The target is RL27 from Hepatospora eriocheir.

Target sequence: MLFKQNMIVVINKGRHASRKAVILKVTEDRLLLGGISKIPTKVEDHMSAAEKRKAVKLLTFIKNMNISHVTPTRYVSELDFSKIPVDEVVNNVVSRTNAKEIMTKVFEDSFNNEKEKPVNKFLFSTLVISK

Starting binder sequence: SRRREIFERLERRANRGYRLMQDDGDDDLIDRLARKMERIKRRLLGAPEEEDDDALEREARRAFEEVGDILDEYFREHPEAAREYYSQ

This is the structural model for those sequences.
Amino acid sequence: MLFKQNMIVVINKGRHASRKAVILKVTEDRLLLGGISKIPTKVEDHMSAAEKRKAVKLLTFIKNMNISHVTPTRYVSELDFSKIPVDEVVNNVVSRTNAKEIMTKVFEDSFNNEKEKPVNKFLFSTLVISK
Amino acid sequence: SRRREIFERLERRANRGYRLMQDDGDDDLIDRLARKMERIKRRLLGAPEEEDDDALEREARRAFEEVGDILDEYFREHPEAAREYYSQ
């Protein structure tokens, strides 16, 4: 299967196993991934103010991974990551923080405004695990 | 400015290490390096001009040590990368 920019993949190895990510850049045998580590959850009345703030956060990660560590999906994201300096992120550690901030905002805007699109339902889906 | 020159030297060193760190995918250590560089950038480039050369030298040494400690933590566990990094 050919990997391409904006394809959604599922990570199958390491600390991010089972998490979903979007391909930001494809190189020979590596993928620069922008992934989601935490989806906003429902705010409950029993929560403290601090717990409520944490519940509404969307957390992300950036990772350069070998193609053998991901499973491709049929979904291709329509998210616009064009402002992310993908070539700089690989070479410049200061650029990594800025890229992560840009990426997080793109995910947040899509989650809040476009979560009903089929591709975004997949991207932002969570497993229902007993509470 | 002299503060910017110090930061650019540090940034070149940090980026050389960063490029060697990416193959193993330790996000936490890479994120620590990135956060450290951002804090150092604000500390060095956001401060008023310092007229005490000794104070600036101490601050520069501290910045290089802080970055070096993070890089050394990675290279202790990655001897191939360590040989590459320290051979220069």
């Amino acid at each position: 299967m050919l990997f391409k920019q904006n394809m959604i993949v599922v990570i199958n190895k390491g600390r991010h196993a089972s998490r979903k990510a979007v391909i930001l850049k494809v190189t020979e045998d590596r993928l620069l991934l922008g992934g989601i580590s935490k989806i906003p959850t429902k705010v409950e009345d029993h929560m403290s103010a601090a717990e409520k703030r944490k519940a509404v956060k969307l957390l992300t990660f950036i990772k350069n991974m070998n193609i053998s560590h991901v499973t491709p999906t049929r979904y291709v994201s329509e998210l616009d990551f064009s402002k992310i300096p993908v070539d700089e992120v690989v070479n410049n550690v200061v650029s990594r923080t800025n890229a992560k901030e840009i990426m997080t905002k793109v995910f947040e805007d899509s989650f809040n405004n476009e979560k009903e699109k089929p591709v975004n339902k997949f991207l932002f889906s969570t497993l229902v695990i007993s509470k | 400015s002299r503060r910017r020159e110090i930061f650019e030297r540090l940034e070149r060193r940090a980026n050389r290490g960063y490029r060697l760190m990416q193959d193993d995918g330790d996000d936490d250590l890479i994120d620590r390096l990135a956060r450290k560089m951002e804090r150092i950038k604000r500390r060095l480039l956001g401060a008023p001009e310092e007229e005490d050369d000794d104070a600036l030298e101490r601050e520069a040494r501290r910045a290089f040590e802080e970055v070096g400690d993070i890089l050394d933590e990675y290279f202790r566990e990655h001897p191939e990368a360590a040989r590459e990094y320290y051979s220069q």

All structures and outcomes here come from a predictive model rather than measurement, and real binding may differ.

## Trial 1: D28Y

We begin with D28Y, in the binder's second helix, which ranks about the same as the starting design. The aspartate forms a salt bridge with target R15, whereas tyrosine only grazes it, so that bridge seems dispensable.

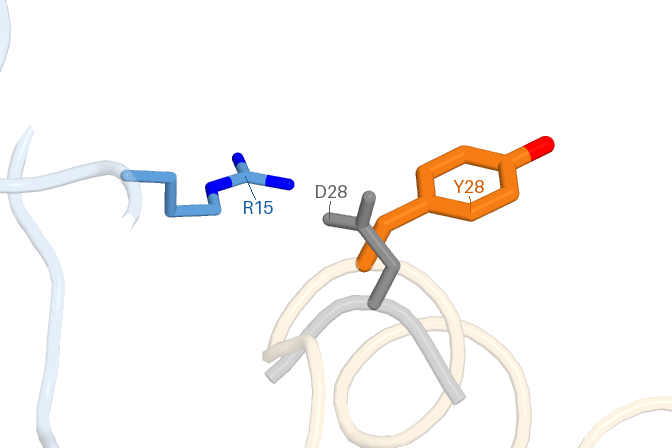
D28Y beside target R15, with the old side chain gray, the new one orange and target residues blue. The close-ups each come from a single predicted structure, whose polar contacts are dashed; the text follows the consensus of the predictions, so the two can differ.

## Trial 2: D28E

D28E also leaves the ranking essentially unchanged. Glutamate keeps the charge, yet it too hardly contacts target R15. Position 28 looks tolerant, and we keep the starting design.

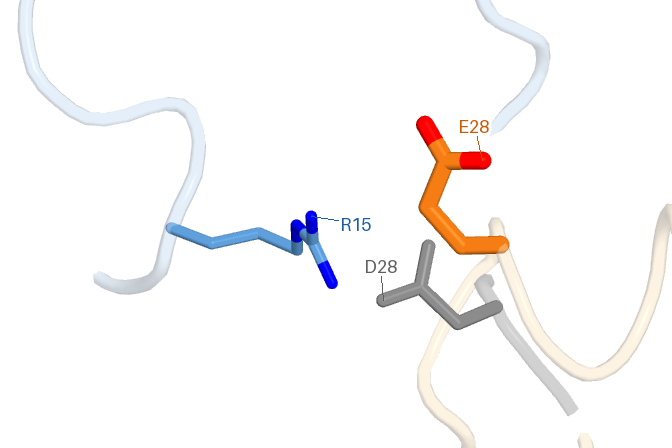
D28E with target R15.

## Trial 3: Q22W

Q22W, in the first helix, makes no appreciable difference to predicted binding. Tryptophan gives up glutamine's hydrogen bond to the backbone of target V90, but still rests against that valine and reaches target N64. The exchange may be an even one, and it is not kept.

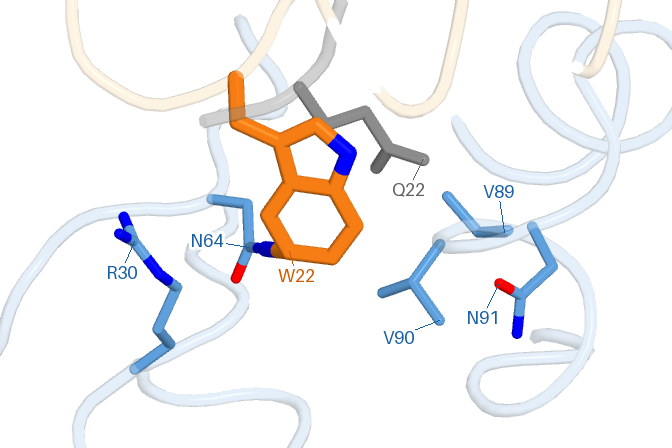
Q22W with target R30, N64 and V89 to N91.

## Trial 4: Y18V

Y18V, also in the first helix, ranks worse. Tyrosine lies along target V89 to V93 and hydrogen-bonds to the V89 backbone. Valine reaches only V93, and binder R19 loses hold of target N91. A short side chain apparently cannot cover this stretch.

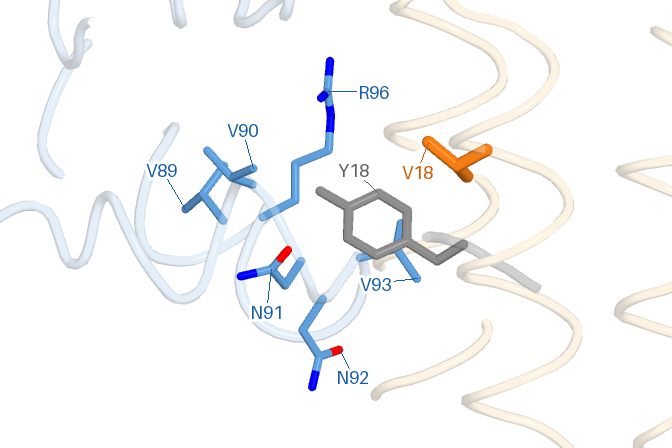
Y18V with target V89 to V93 and R96.

## Trial 5: I30A

I30A, in the second helix, is predicted to boost binding. Alanine sits against target R96, as isoleucine does, but binder Y18 now reaches that arginine too. Binder D27 also gains a salt bridge with target R15, and binder E11 meets target V94. Removing bulk may let the surfaces settle together. This becomes the running best.

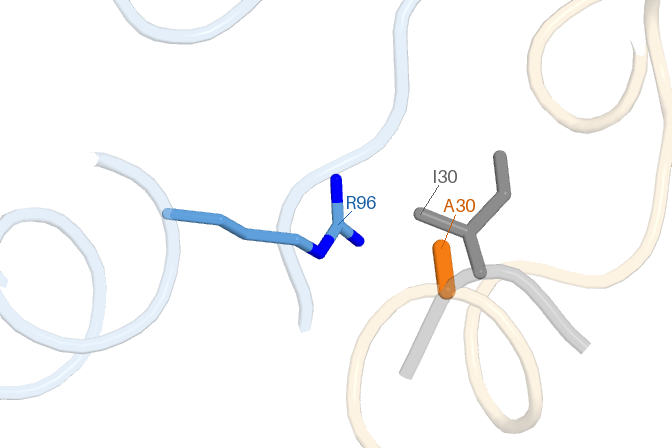
I30A with target R96.

## Trial 6: M37A

With M37A, further along that helix, the design ranks far worse than the running best. Methionine covers target V93 and V94, while alanine touches only V93, and the binder shifts position. These valines probably need a long nonpolar partner.

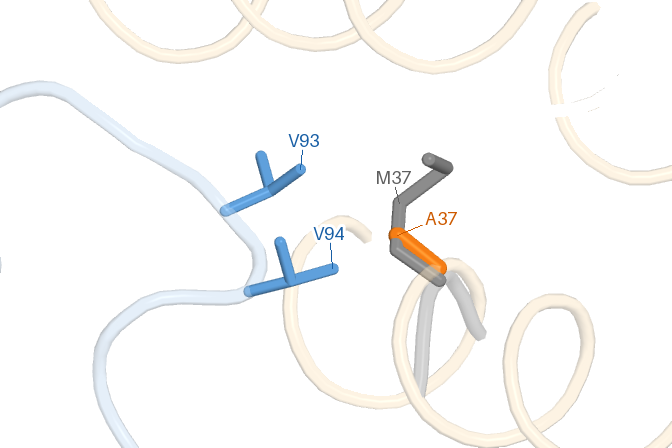
M37A with target V93 and V94, the old binder overlaid on the new pose.

## Trial 7: D31K

D31K makes the design much less likely to bind, by the model. This second-helix aspartate pairs with target R96 and K100, and with lysine the model finds no reliable arrangement. Repulsion among positive charges is a plausible cause.

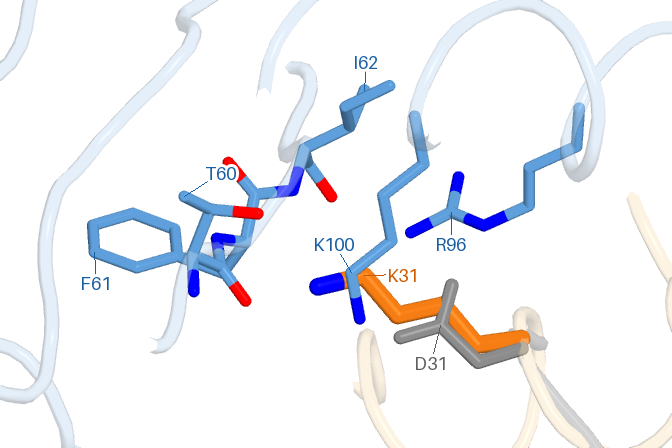
D31K overlaid on the earlier pose, with target T60 to I62, R96 and K100.

## Trial 8: N15I

N15I, in the first helix, is predicted to diminish binding sharply. Asparagine hydrogen-bonds to the backbone of target V93, which isoleucine's side chain cannot do, and the binder's placement becomes uncertain. That bond may help hold the helix in register.

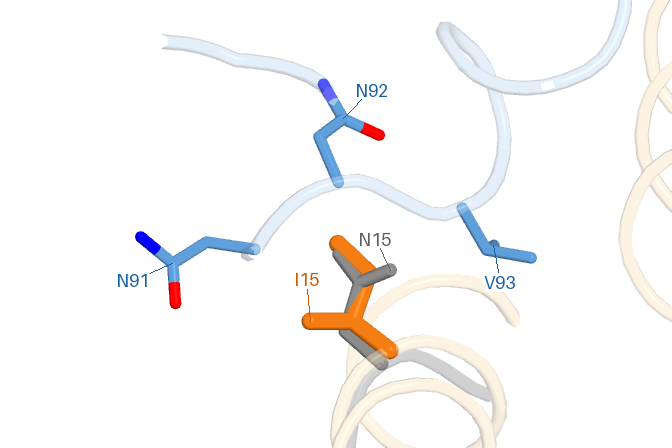
N15I overlaid on the earlier pose, with target N91 to V93.

## Trial 9: D24N

D24N, in the loop between these helices, ranks far worse. In the running best, the aspartate forms a salt bridge with target R30. Asparagine is similar in shape but neutral, and no dependable complex emerges, suggesting that the charge matters.

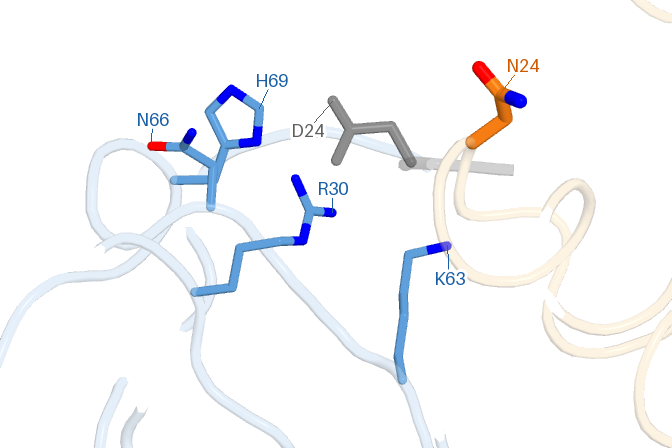
D24N overlaid on the earlier pose, with target R30, K63, N66 and H69.

## Trial 10: Y18L

Predicted binding falls steeply with Y18L. Leucine still touches target V90 to V93, but loses tyrosine's contacts with V89 and R96, including the backbone hydrogen bond. Binder M37 also slips off target V94. Nonpolar bulk alone seems a poor substitute for the ring and its hydroxyl.

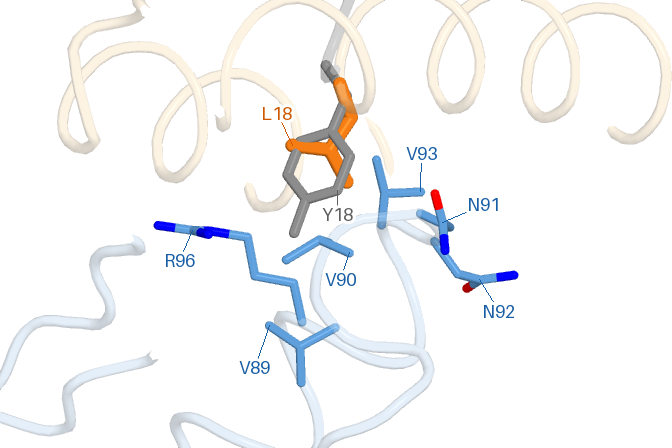
Y18L with target V89 to V93 and R96.

## Trial 11: R42E

R42E, in the second helix, ranks better and joins I30A in the running best. Neither side chain contacts the target consistently, though binder N15 gains a hydrogen bond to target N92. The contacts do not really explain the gain; a more negative binder may simply suit this positively charged surface.

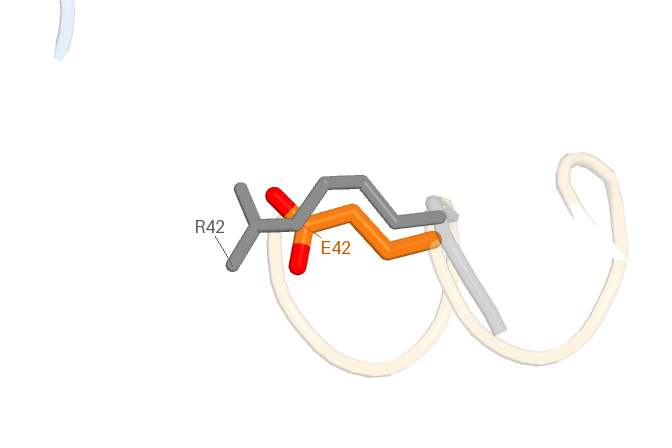
R42E, with no target residue close enough to be drawn.

## Trial 12: D31Y

By the model, D31Y leaves the design far less likely to bind. The salt bridges to target R96 and K100 cannot form, and no trustworthy pose is found. Since neutral tyrosine fares as badly as lysine, losing the acid may matter more than adding repulsion.

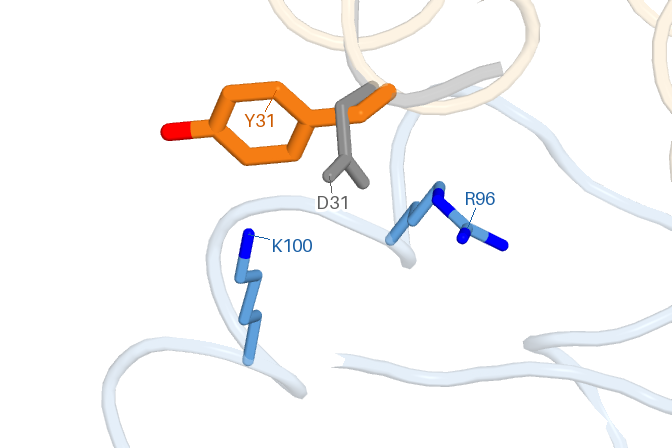
D31Y overlaid on the earlier pose, with target R96 and K100.

## Trial 13: D27L

D27L, early in the second helix, ranks much worse. The aspartate bridges target R15 and K63 and hydrogen-bonds to H16. Leucine can do none of this, and lies against target R30 and M65 as the binder moves. The acid seems to fix the binder's position.

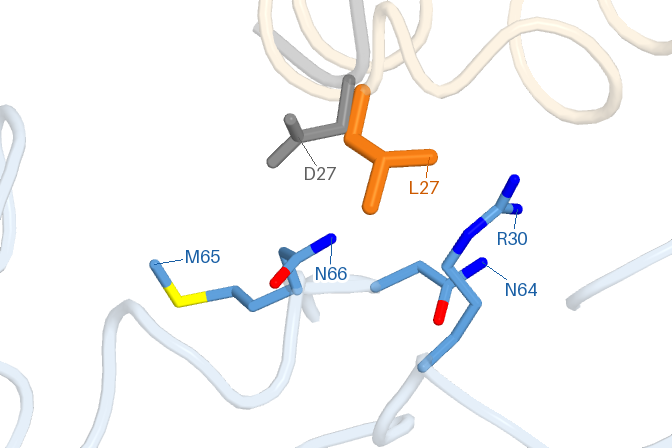
D27L with target R30 and N64 to N66, the old binder overlaid on the new pose.

## Trial 14: Y18D

Y18D is expected to diminish binding greatly. Tyrosine by now hydrogen-bonds to target R96 as well as the V89 backbone, and with aspartate the model cannot place the binder with confidence. Like valine and leucine, it probably lacks the reach and broad face this site needs.

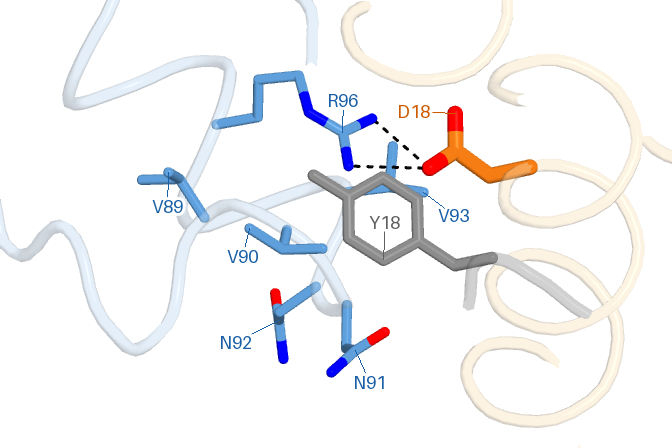
Y18D with target V89 to V93 and R96.

## Trial 15: D27R

The ranking is far worse with D27R. A positive side chain replaces the acid that pairs with target R15, H16 and K63, and no convincing pose results. As with leucine, the lost salt bridges are a likely cause, perhaps compounded by repulsion.

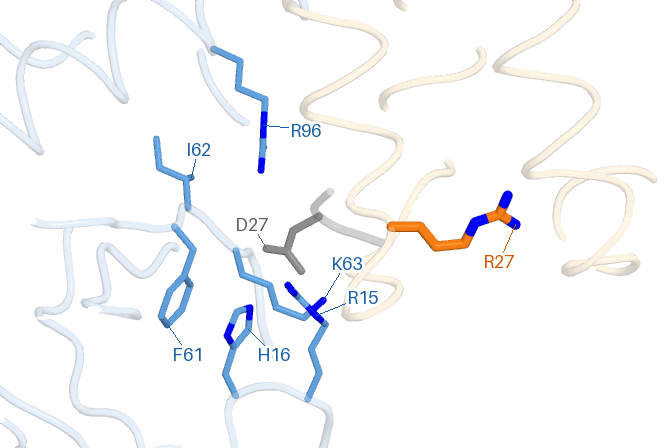
D27R overlaid on the earlier pose, with target R15, H16, F61 to K63 and R96.

## Trial 16: G25E

G25E, in the loop, ranks worse. Glycine's backbone hydrogen-bonds to target K63. Glutamate instead forms a salt bridge with target K13, while the loop's contacts rearrange and binder Y18 loses its packing against target V89. Glycine may permit a loop shape worth more than the added bridge.

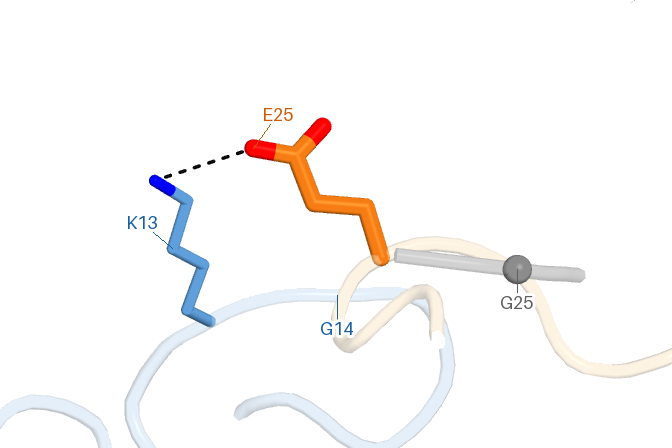
G25E with target K13 and G14, the old binder overlaid on the new pose.

## Trial 17: E38Q

E38Q, in the second helix, makes the design more likely to bind, by the model. The glutamate lies near target E101, another negative charge. Glutamine only brushes target T97, so the benefit probably comes from relieving repulsion. Binder D24 also gains contact with target M65 and N66. The mutation enters the running best.

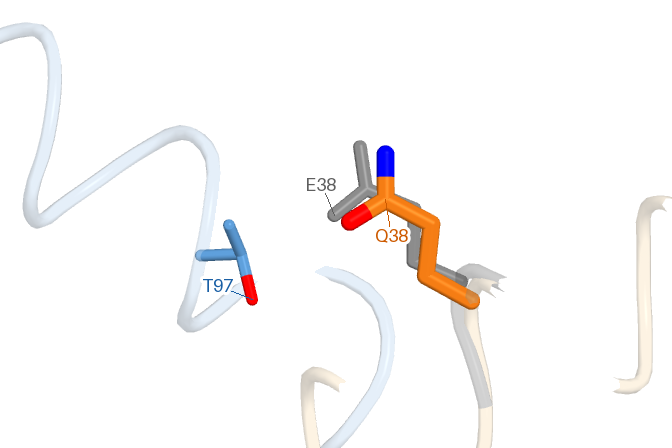
E38Q with target T97.

## Trial 18: D23G

D23G, in the loop, is predicted to diminish binding. The aspartate rests against target R30 and forms a salt bridge with it, while glycine scarcely reaches it. Binder D24 also loses its hydrogen bonds to the backbone of target N64 and N66, so D23 may steady the loop. The running best stands.

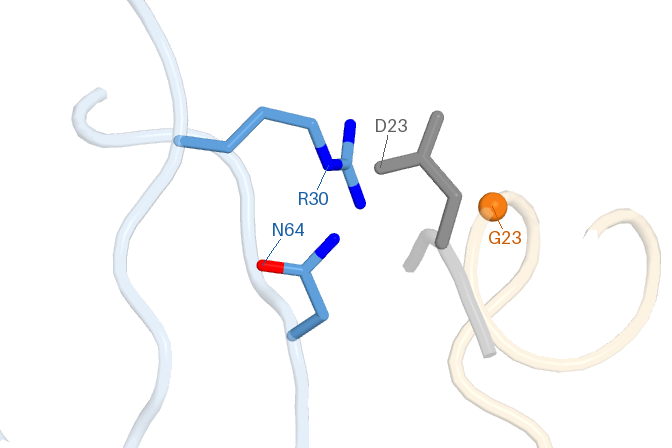
D23G with target R30 and N64.

## What the target wants

The best design overall carries I30A, R42E and E38Q. It ranks far better than the start, and its predicted interface is confident.

Final binder sequence: SRRREIFERLERRANRGYRLMQDDGDDDLADRLARKMQRIKERLLGAPEEEDDDALEREARRAFEEVGDILDEYFREHPEAAREYYSQ

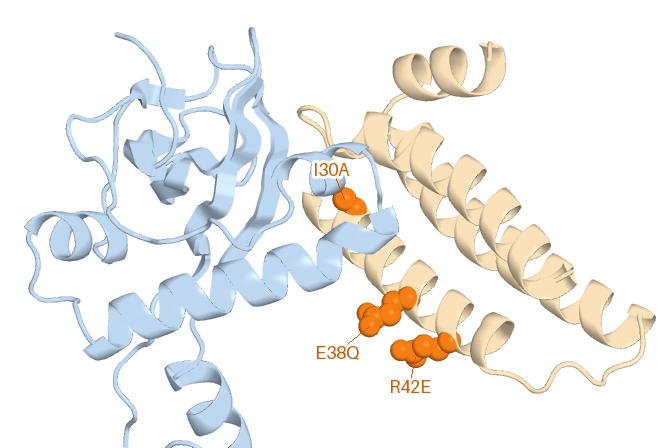
The final complex, with the target pale blue, the binder pale orange and side chains that differ from the start as orange spheres.

Along the target stretch from V89 to V94, the predictions favor close packing combined with hydrogen bonds to the backbone. Binder Y18 supplies a broad ring and a hydroxyl, N15 a polar amide for the V93 backbone, and M37 a long nonpolar side chain over V93 and V94.

Against the target's positive charges, they favor well-placed acids on the binder: D27 for R15, H16 and K63, D31 for R96 and K100, and D23 for R30. Binder D24 is also best left acidic, although in the final design its contacts are with target N64 to N66 and H69. The loop does better with glycine at 25, and a small side chain suits binder position 30, against target R96. Binder positions 22 and 28 tolerate the changes tried.

The predictions argue against shrinking Y18 or M37, making position 15 nonpolar, or removing the acids at 23, 24, 27 and 31. Yet negative charge is not welcome everywhere: glutamate is favored at binder position 42, away from direct contact, but neutral glutamine is preferred at 38, near target E101.